The starting design was a nanobody modelled against an acyl carrier protein from Cytophagales, with residues numbered sequentially along each chain rather than by an antibody scheme.

Target: MDTKSRVTDILASFGINASQLSGDAHFTRDLGLDSLDTVDLIMQLEQTFGIRIPDEDYPKLTTFQGVLDYLAQEHHAEVAA

Starting binder: DVQLVESGGGLVQPGGSLRLSCAASGFTSGIDVLGWFRQAPGKEREFIGAIHWSSGRTFYAVSVKGRFTISRDNSKNTLYLQMNSLRPEDTAVYYCAAIETDEDNLFVMRYYWGQGTLVTVSS

The two are predicted to dock like this:
């Protein structure tokens, strides 16, 4: 299963379907996630992809494209090492 | 000042149960999520689950779903972790955390941590 499909499945757990996922849609401002949802999203990303996301990187994860970009960078860095 | 003090850790046999408590004080208006994490020796800290304090809504890591339950008692400012069907791989130091989110950007977060309480699952 590819990265985009896995992230889409995570977001479905918040009631967000694929038709709502333009790359610029903001999870909290546009798609209505609250404070628990943002914690939940970050923790599900860590578990699903086997990574640790530092607190300072969380603001990079506010949009669907931001998440995909972040995960692509982490995967390449881990594989290259 | 936010302070979190865990208790209830100890030695338990596989298949057993244990309840952890986290006494919380010094809450601010920006803290509305509390949760549990654990760290096994030589491993990174692992998320267990969290609760939205006012609503009681919860979320759990897949590794513990169905076995662990988070609850709270608003009158005592206390967070609980009920652990059932314990396994040796649940052995870890368990940490309570409070999560402060920024008013303007919920992805800007500050964590407050307790000192941890040790849970050992062994025969």
């Amino acid at each position: 299963m590819d990265t985009k499909s896995r992230v889409t499945d995570i977001l479905a757990s918040f009631g967000i379907n694929a038709s709502q996922l333009s790359g610029d849609a903001h999870f909290t401002r546009d798609l209505g996630l609250d404070s628990l949802d943002t914690v939940d999203l970050i923790m599900q990303l860590e578990q699903t992809f086997g990574i640790r996301i530092p607190d300072e990187d969380y603001p990079k994860l506010t949009t669907f494209q931001g998440v995909l970009d972040y995960l692509a960078q982490e995967h390449h860095a881990e594989v290259a090492a | 000042d936010v302070q979190l003090v865990e208790s209830g850790g100890g030695l338990v046999q596989p298949g057993g149960s244990l309840r952890l408590s986290c006494a919380a004080s010094g809450f601010t208006s920006g803290i509305d999520v509390l949760g549990w994490f654990r760290q096994a020796p030589g491993k990174e800290r692992e998320f267990i689950g969290a609760i939205h304090w006012s609503s009681g809504r919860t979320f759990y890591a897949v590794s513990v779903k169905g076995r662990f339950t988070i609850s709270r008692d608003n009158s005592k400012n206390t967070l609980y972790l009920q652990m059932n069907s314990l396994r040796p791989e649940d052995t870890a130091v368990y940490y309570c955390a409070a999560i402060e989110t920024d008013e303007d950007n919920l992805f800007v977060m500050r964590y407050y941590w307790g000192q941890g309480t040790l849970v050992t699952v062994s025969s």

Every structure and effect on binding here was computed, so each is a plausible guess rather than a measurement.

The binder sat on a largely helical surface. In CDR3, F107 nestled among target F27, T28, T38, L41, I42, Y58, L61 and T62, with binder L106, M109 and Y111 alongside. CDR1 met target S35 and L36, while R57 in CDR2 formed salt bridges with target D34 and D37. Framework residues F37 and F47 rested on target M43. Each mutant was made from the parent sequence, meaning the best design up to that point.

## Mutant 1: M109L

The binder with M109L was predicted to underperform the parent sequence. Methionine had lain across target T38, V39, I42 and Y58, whereas leucine reached only Y58. Both are hydrophobic, so the shorter, branched shape was probably the problem.

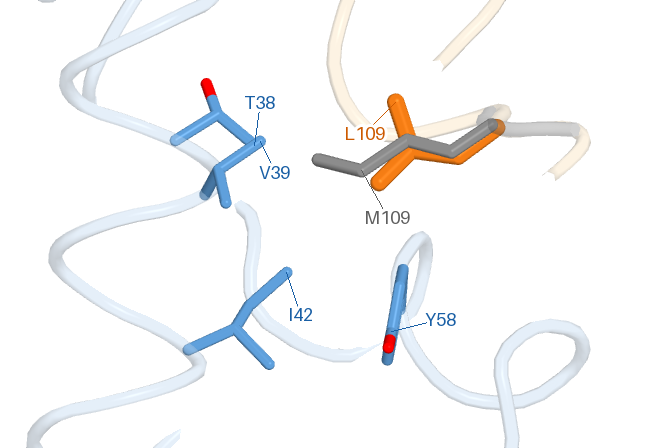
M109L beside target T38, V39, I42 and Y58, with the old side chain gray, the new one orange and target residues blue. These views use one predicted model apiece and draw its polar contacts as dashes; some don't hold up in repeat predictions, and the text doesn't count them.

## Mutant 2: Y111G

When it came to Y111G, predicted binding got far worse. The tyrosine had leaned on target D55 and hydrogen-bonded to target Y58. Glycine could not be placed with confidence; it has no side chain to offer and may also have loosened CDR3.

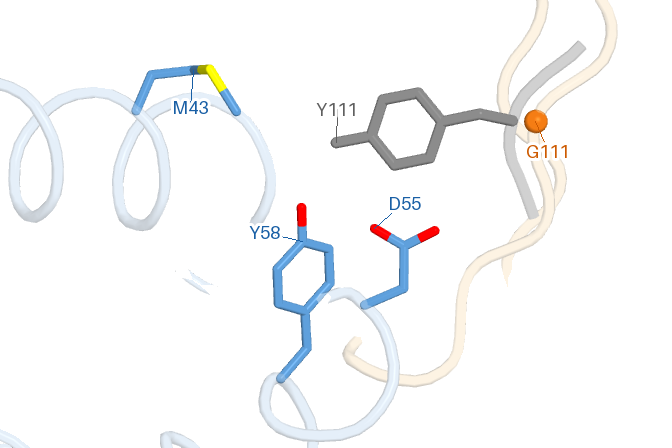
Y111G with target M43, D55 and Y58.

## Mutant 3: R57K and L106V

With R57K and L106V in the binder, predicted affinity fell. Lysine kept the salt bridge to target D37 but lost the one to D34, perhaps for lack of arginine's broad charged group. Valine traded target D34 for S35 and T38, and binder F107 lost touch with target L41. Neither edit could be blamed separately.

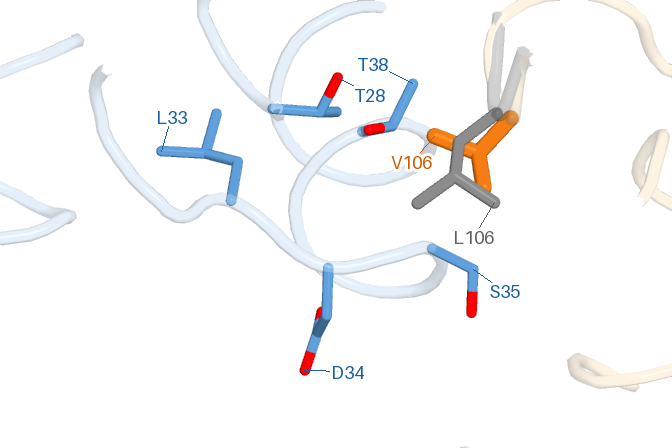
L106V with target T28, D34, S35 and T38.

## Mutant 4: F107L

For the F107L variant, the modelled interface bound far worse. Leucine still met target T38, I42, Y58 and T62, but no longer F27, T28, L41 or L61. Binder D32 also lost its hydrogen bond to target S35. Hydrophobicity alone apparently could not replace the large, flat ring.

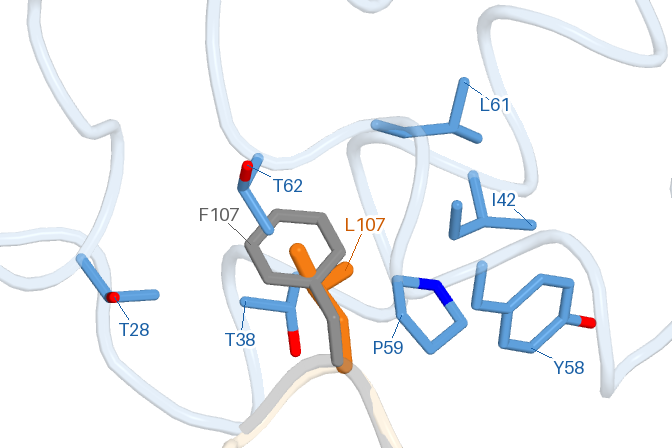
F107L with target T38, I42, Y58 and T62.

## Mutant 5: F107N

The F107N form was predicted to grip the target far less tightly. Of the target pocket that had held phenylalanine, asparagine touched only T62. A small polar amide was probably a poor match for so many nonpolar neighbours.

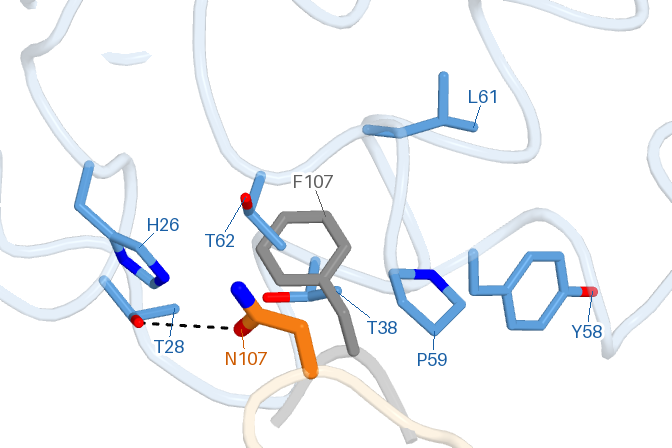
F107N with target T28, T38, Y58 and T62.

## Mutant 6: Y111F

Y111F pushed predicted binding upward. Removing the hydroxyl ended the hydrogen bond to target Y58, but the ring now lay against both that residue and target D55. This suggested that the ring mattered more than the polar group. The edit entered the parent sequence.

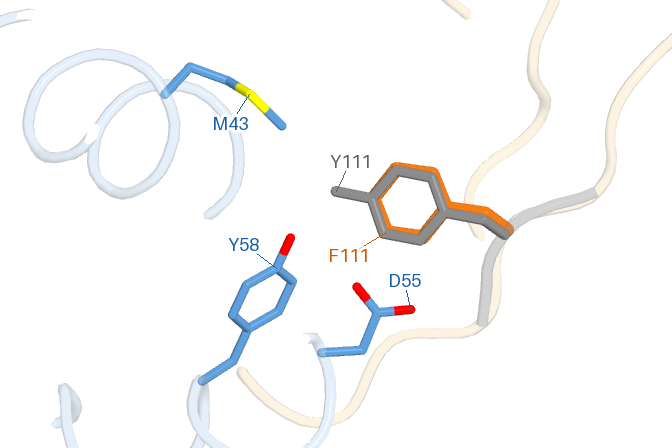
Y111F with target M43, D55 and Y58.

## Mutant 7: H52W

The binder with H52W, in CDR2, fell short of the parent sequence in the predictions. Histidine had touched target L36, and tryptophan added D34 and S35, but binder D32 lost its hydrogen bond to target S35. The bulkier ring may have crowded this corner, so histidine stayed.

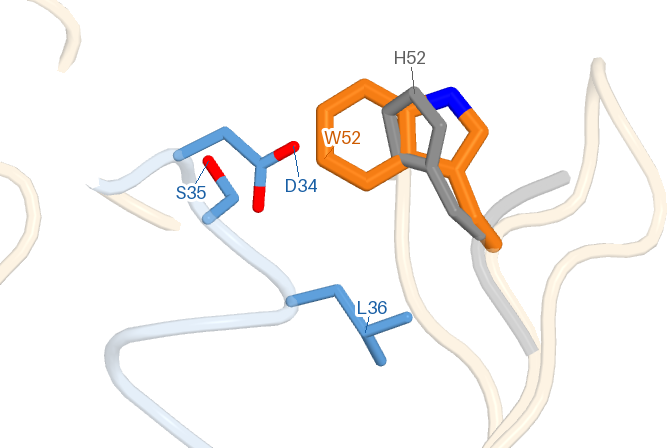
H52W with target D34, S35 and L36.

## Mutant 8: F107T

As for F107T, computed binding got far worse. Threonine reached only T62 in the target pocket, and binder M109 came away from target T38, V39 and Y58. New contacts, including hydrogen bonds from binder N105 to target T28 and R29, did not compensate. Losing the ring seemed to rearrange the loop.

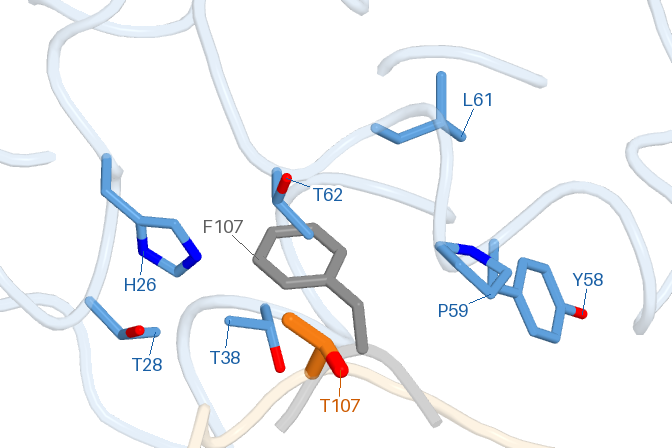
F107T with target T28, T38, Y58 and T62.

## Mutant 9: F107V

When F107V went into the binder, predicted affinity fell steeply. Valine, although nonpolar, also retained only target T62. Binder L106 lost target D34, and binder M109 lost target T38. Valine resembles threonine in shape, so their shared result pointed to insufficient size.

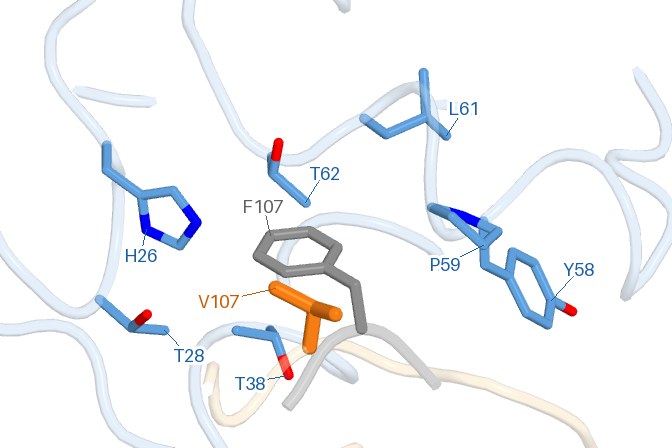
F107V with target T38, Y58, L61 and T62.

## Mutant 10: F111M

For the F111M variant, the interface was predicted to bind worse. Phenylalanine had rested on target D55 and Y58, while methionine found no lasting partner. Binder F37 also left target M43, and binder L106 lost a backbone hydrogen bond to target T38. A rigid ring probably settled here more readily than a flexible chain.

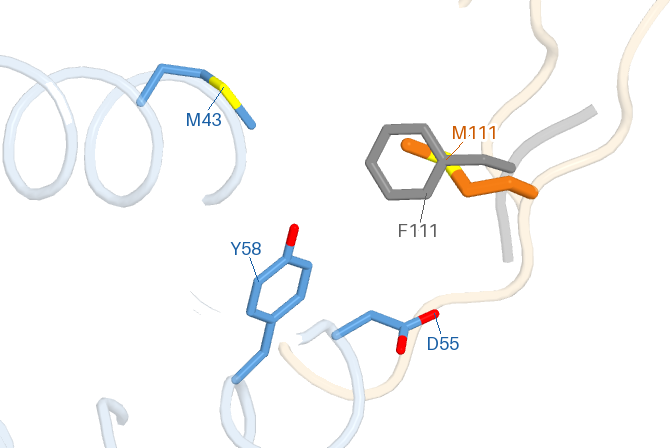
F111M with target M43, D55 and Y58.

## Mutant 11: F59K

The F59K form gripped the target more tightly in the model. In the parent sequence, this CDR2 phenylalanine had touched target L36, V39 and D40. Lysine gave up V39, kept the others and formed a salt bridge with D40, while binder F111 gained target M43. Pairing opposite charges plausibly outweighed the losses, which included the backbone hydrogen bond from binder L106 to target T38. The edit was carried forward.

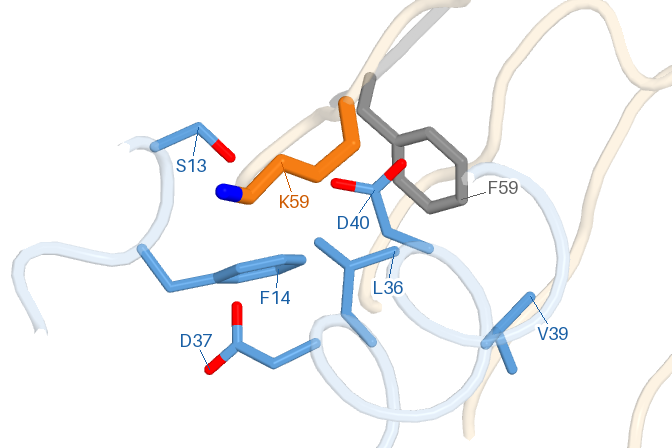
F59K with target L36, D37, V39 and D40.

## Mutant 12: S29F

Basically, S29F moved predicted binding neither up nor down. Neither serine nor phenylalanine made consistent contact with the target from this CDR1 position, so the added ring presumably had nothing to lean on. Serine stayed.

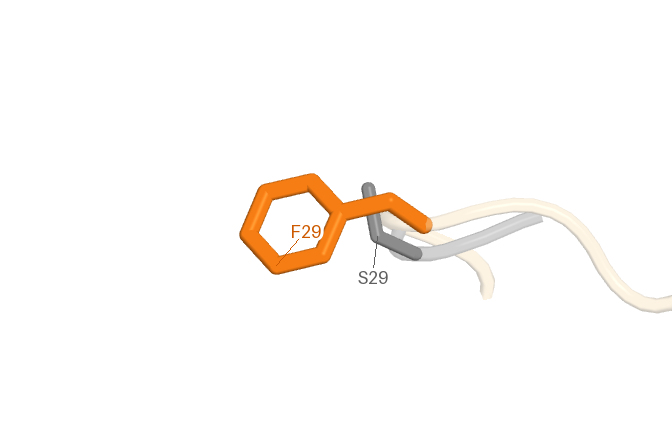
S29F, with no target residue near enough to draw.

## Mutant 13: D32L

The binder with D32L roughly matched the parent sequence in predicted binding. The CDR1 aspartate had hydrogen-bonded to target S35, and leucine rested against that serine instead. The exchange seemed about even, and it was not kept.

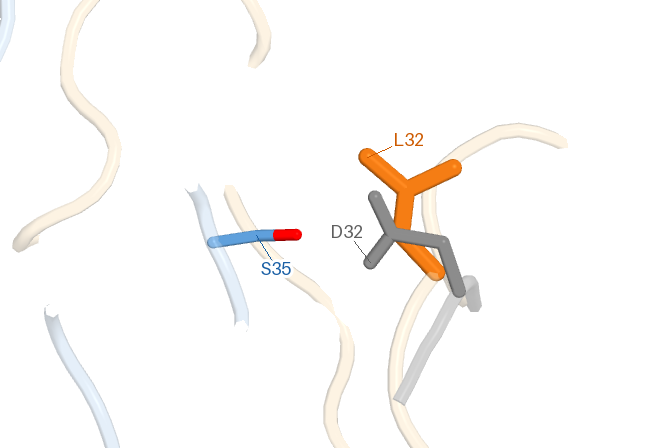
D32L with target S35.

## Mutant 14: F107P

When it came to F107P, modelled binding got far worse. Proline gave up the ring's pocket and merely grazed target P59, while binder L106 lost target D34. Besides being small, proline restricts the backbone and may have distorted CDR3.

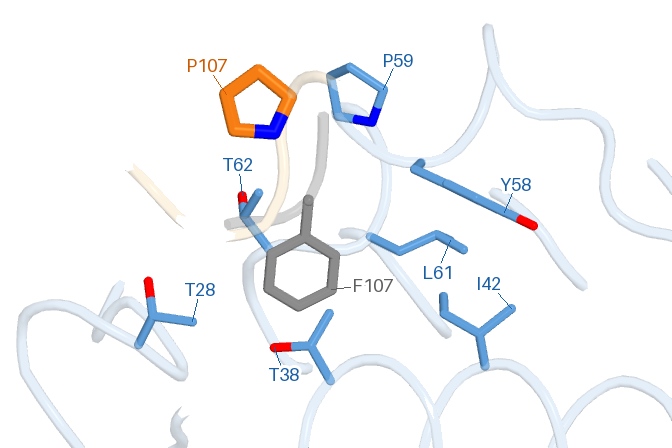
F107P with target I42, Y58, P59 and T62.

## Mutant 15: D32L and T101S

With D32L and T101S put into the binder together, predicted affinity held about level. Leucine lost the aspartate's hydrogen bond to target S35 and this time made no stable contact. In CDR3, serine only brushed the same target residue, as threonine had. The hydrogen bond appeared dispensable, and the parent sequence stood.

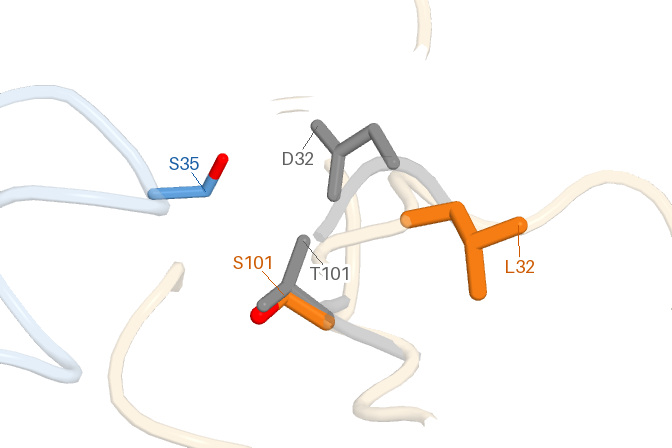
D32L and T101S with target S35.

## Mutant 16: D32H and T101S

For the variant with D32H and T101S, the interface was predicted to bind better, and both edits were kept. Histidine replaced the hydrogen bond to target S35 with a glancing touch, binder S101 remained marginal, and binder L106 gained contact with target S35. Comparison with the previous mutant pointed to histidine, at least in the presence of S101, but these sparse contacts did not clearly explain the gain.

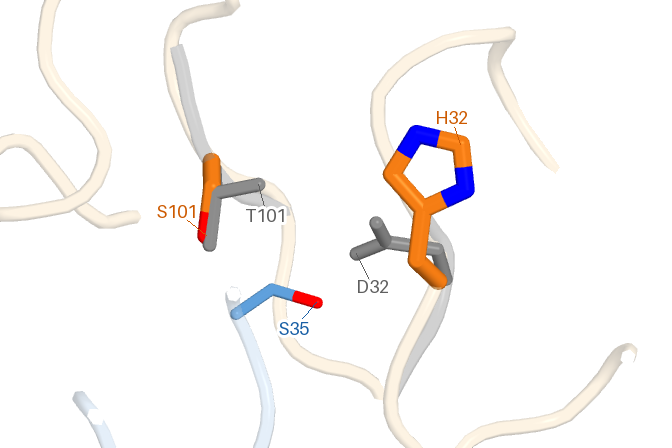
D32H and T101S with target S35.

## The resulting design

The best design combined D32H, F59K, T101S and Y111F, and was predicted to bind far better than the start, with a confidently modelled interface.

Final binder: DVQLVESGGGLVQPGGSLRLSCAASGFTSGIHVLGWFRQAPGKEREFIGAIHWSSGRTKYAVSVKGRFTISRDNSKNTLYLQMNSLRPEDTAVYYCAAIESDEDNLFVMRFYWGQGTLVTVSS

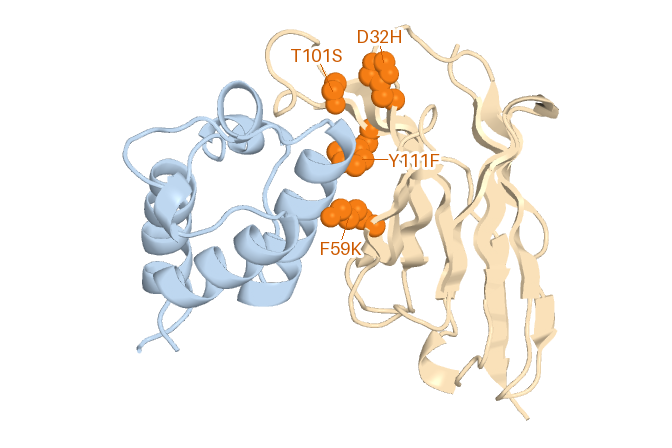
The whole final complex, with the target pale blue, the binder pale orange and side chains that differ from the start as orange spheres.

## What this target wanted

Above all, the predictions favored phenylalanine at binder position 107, filling the pocket around target F27, L41, I42, Y58 and L61. Nearby, they preferred methionine's reach to leucine at binder 109, and a ring without a hydroxyl at binder 111, against target M43 and Y58.

In CDR2, they favored positive charge, with R57 facing target D34 and D37 and binder K59 facing target D40, although R57 was never edited alone. Binder V33 and H52 covered target L36, framework F37 and F47 covered target M43, and framework E44 and R45 engaged target R52; of these, only H52 was varied. At the binder's edge, positions 29 and 32 tolerated change, and H32 with S101 was preferred.

The choices to avoid in the binder, by these predictions, were smaller side chains at 107 whether polar or not, glycine or methionine at 111, leucine at 109, tryptophan at 52, and the pairing of K57 with V106.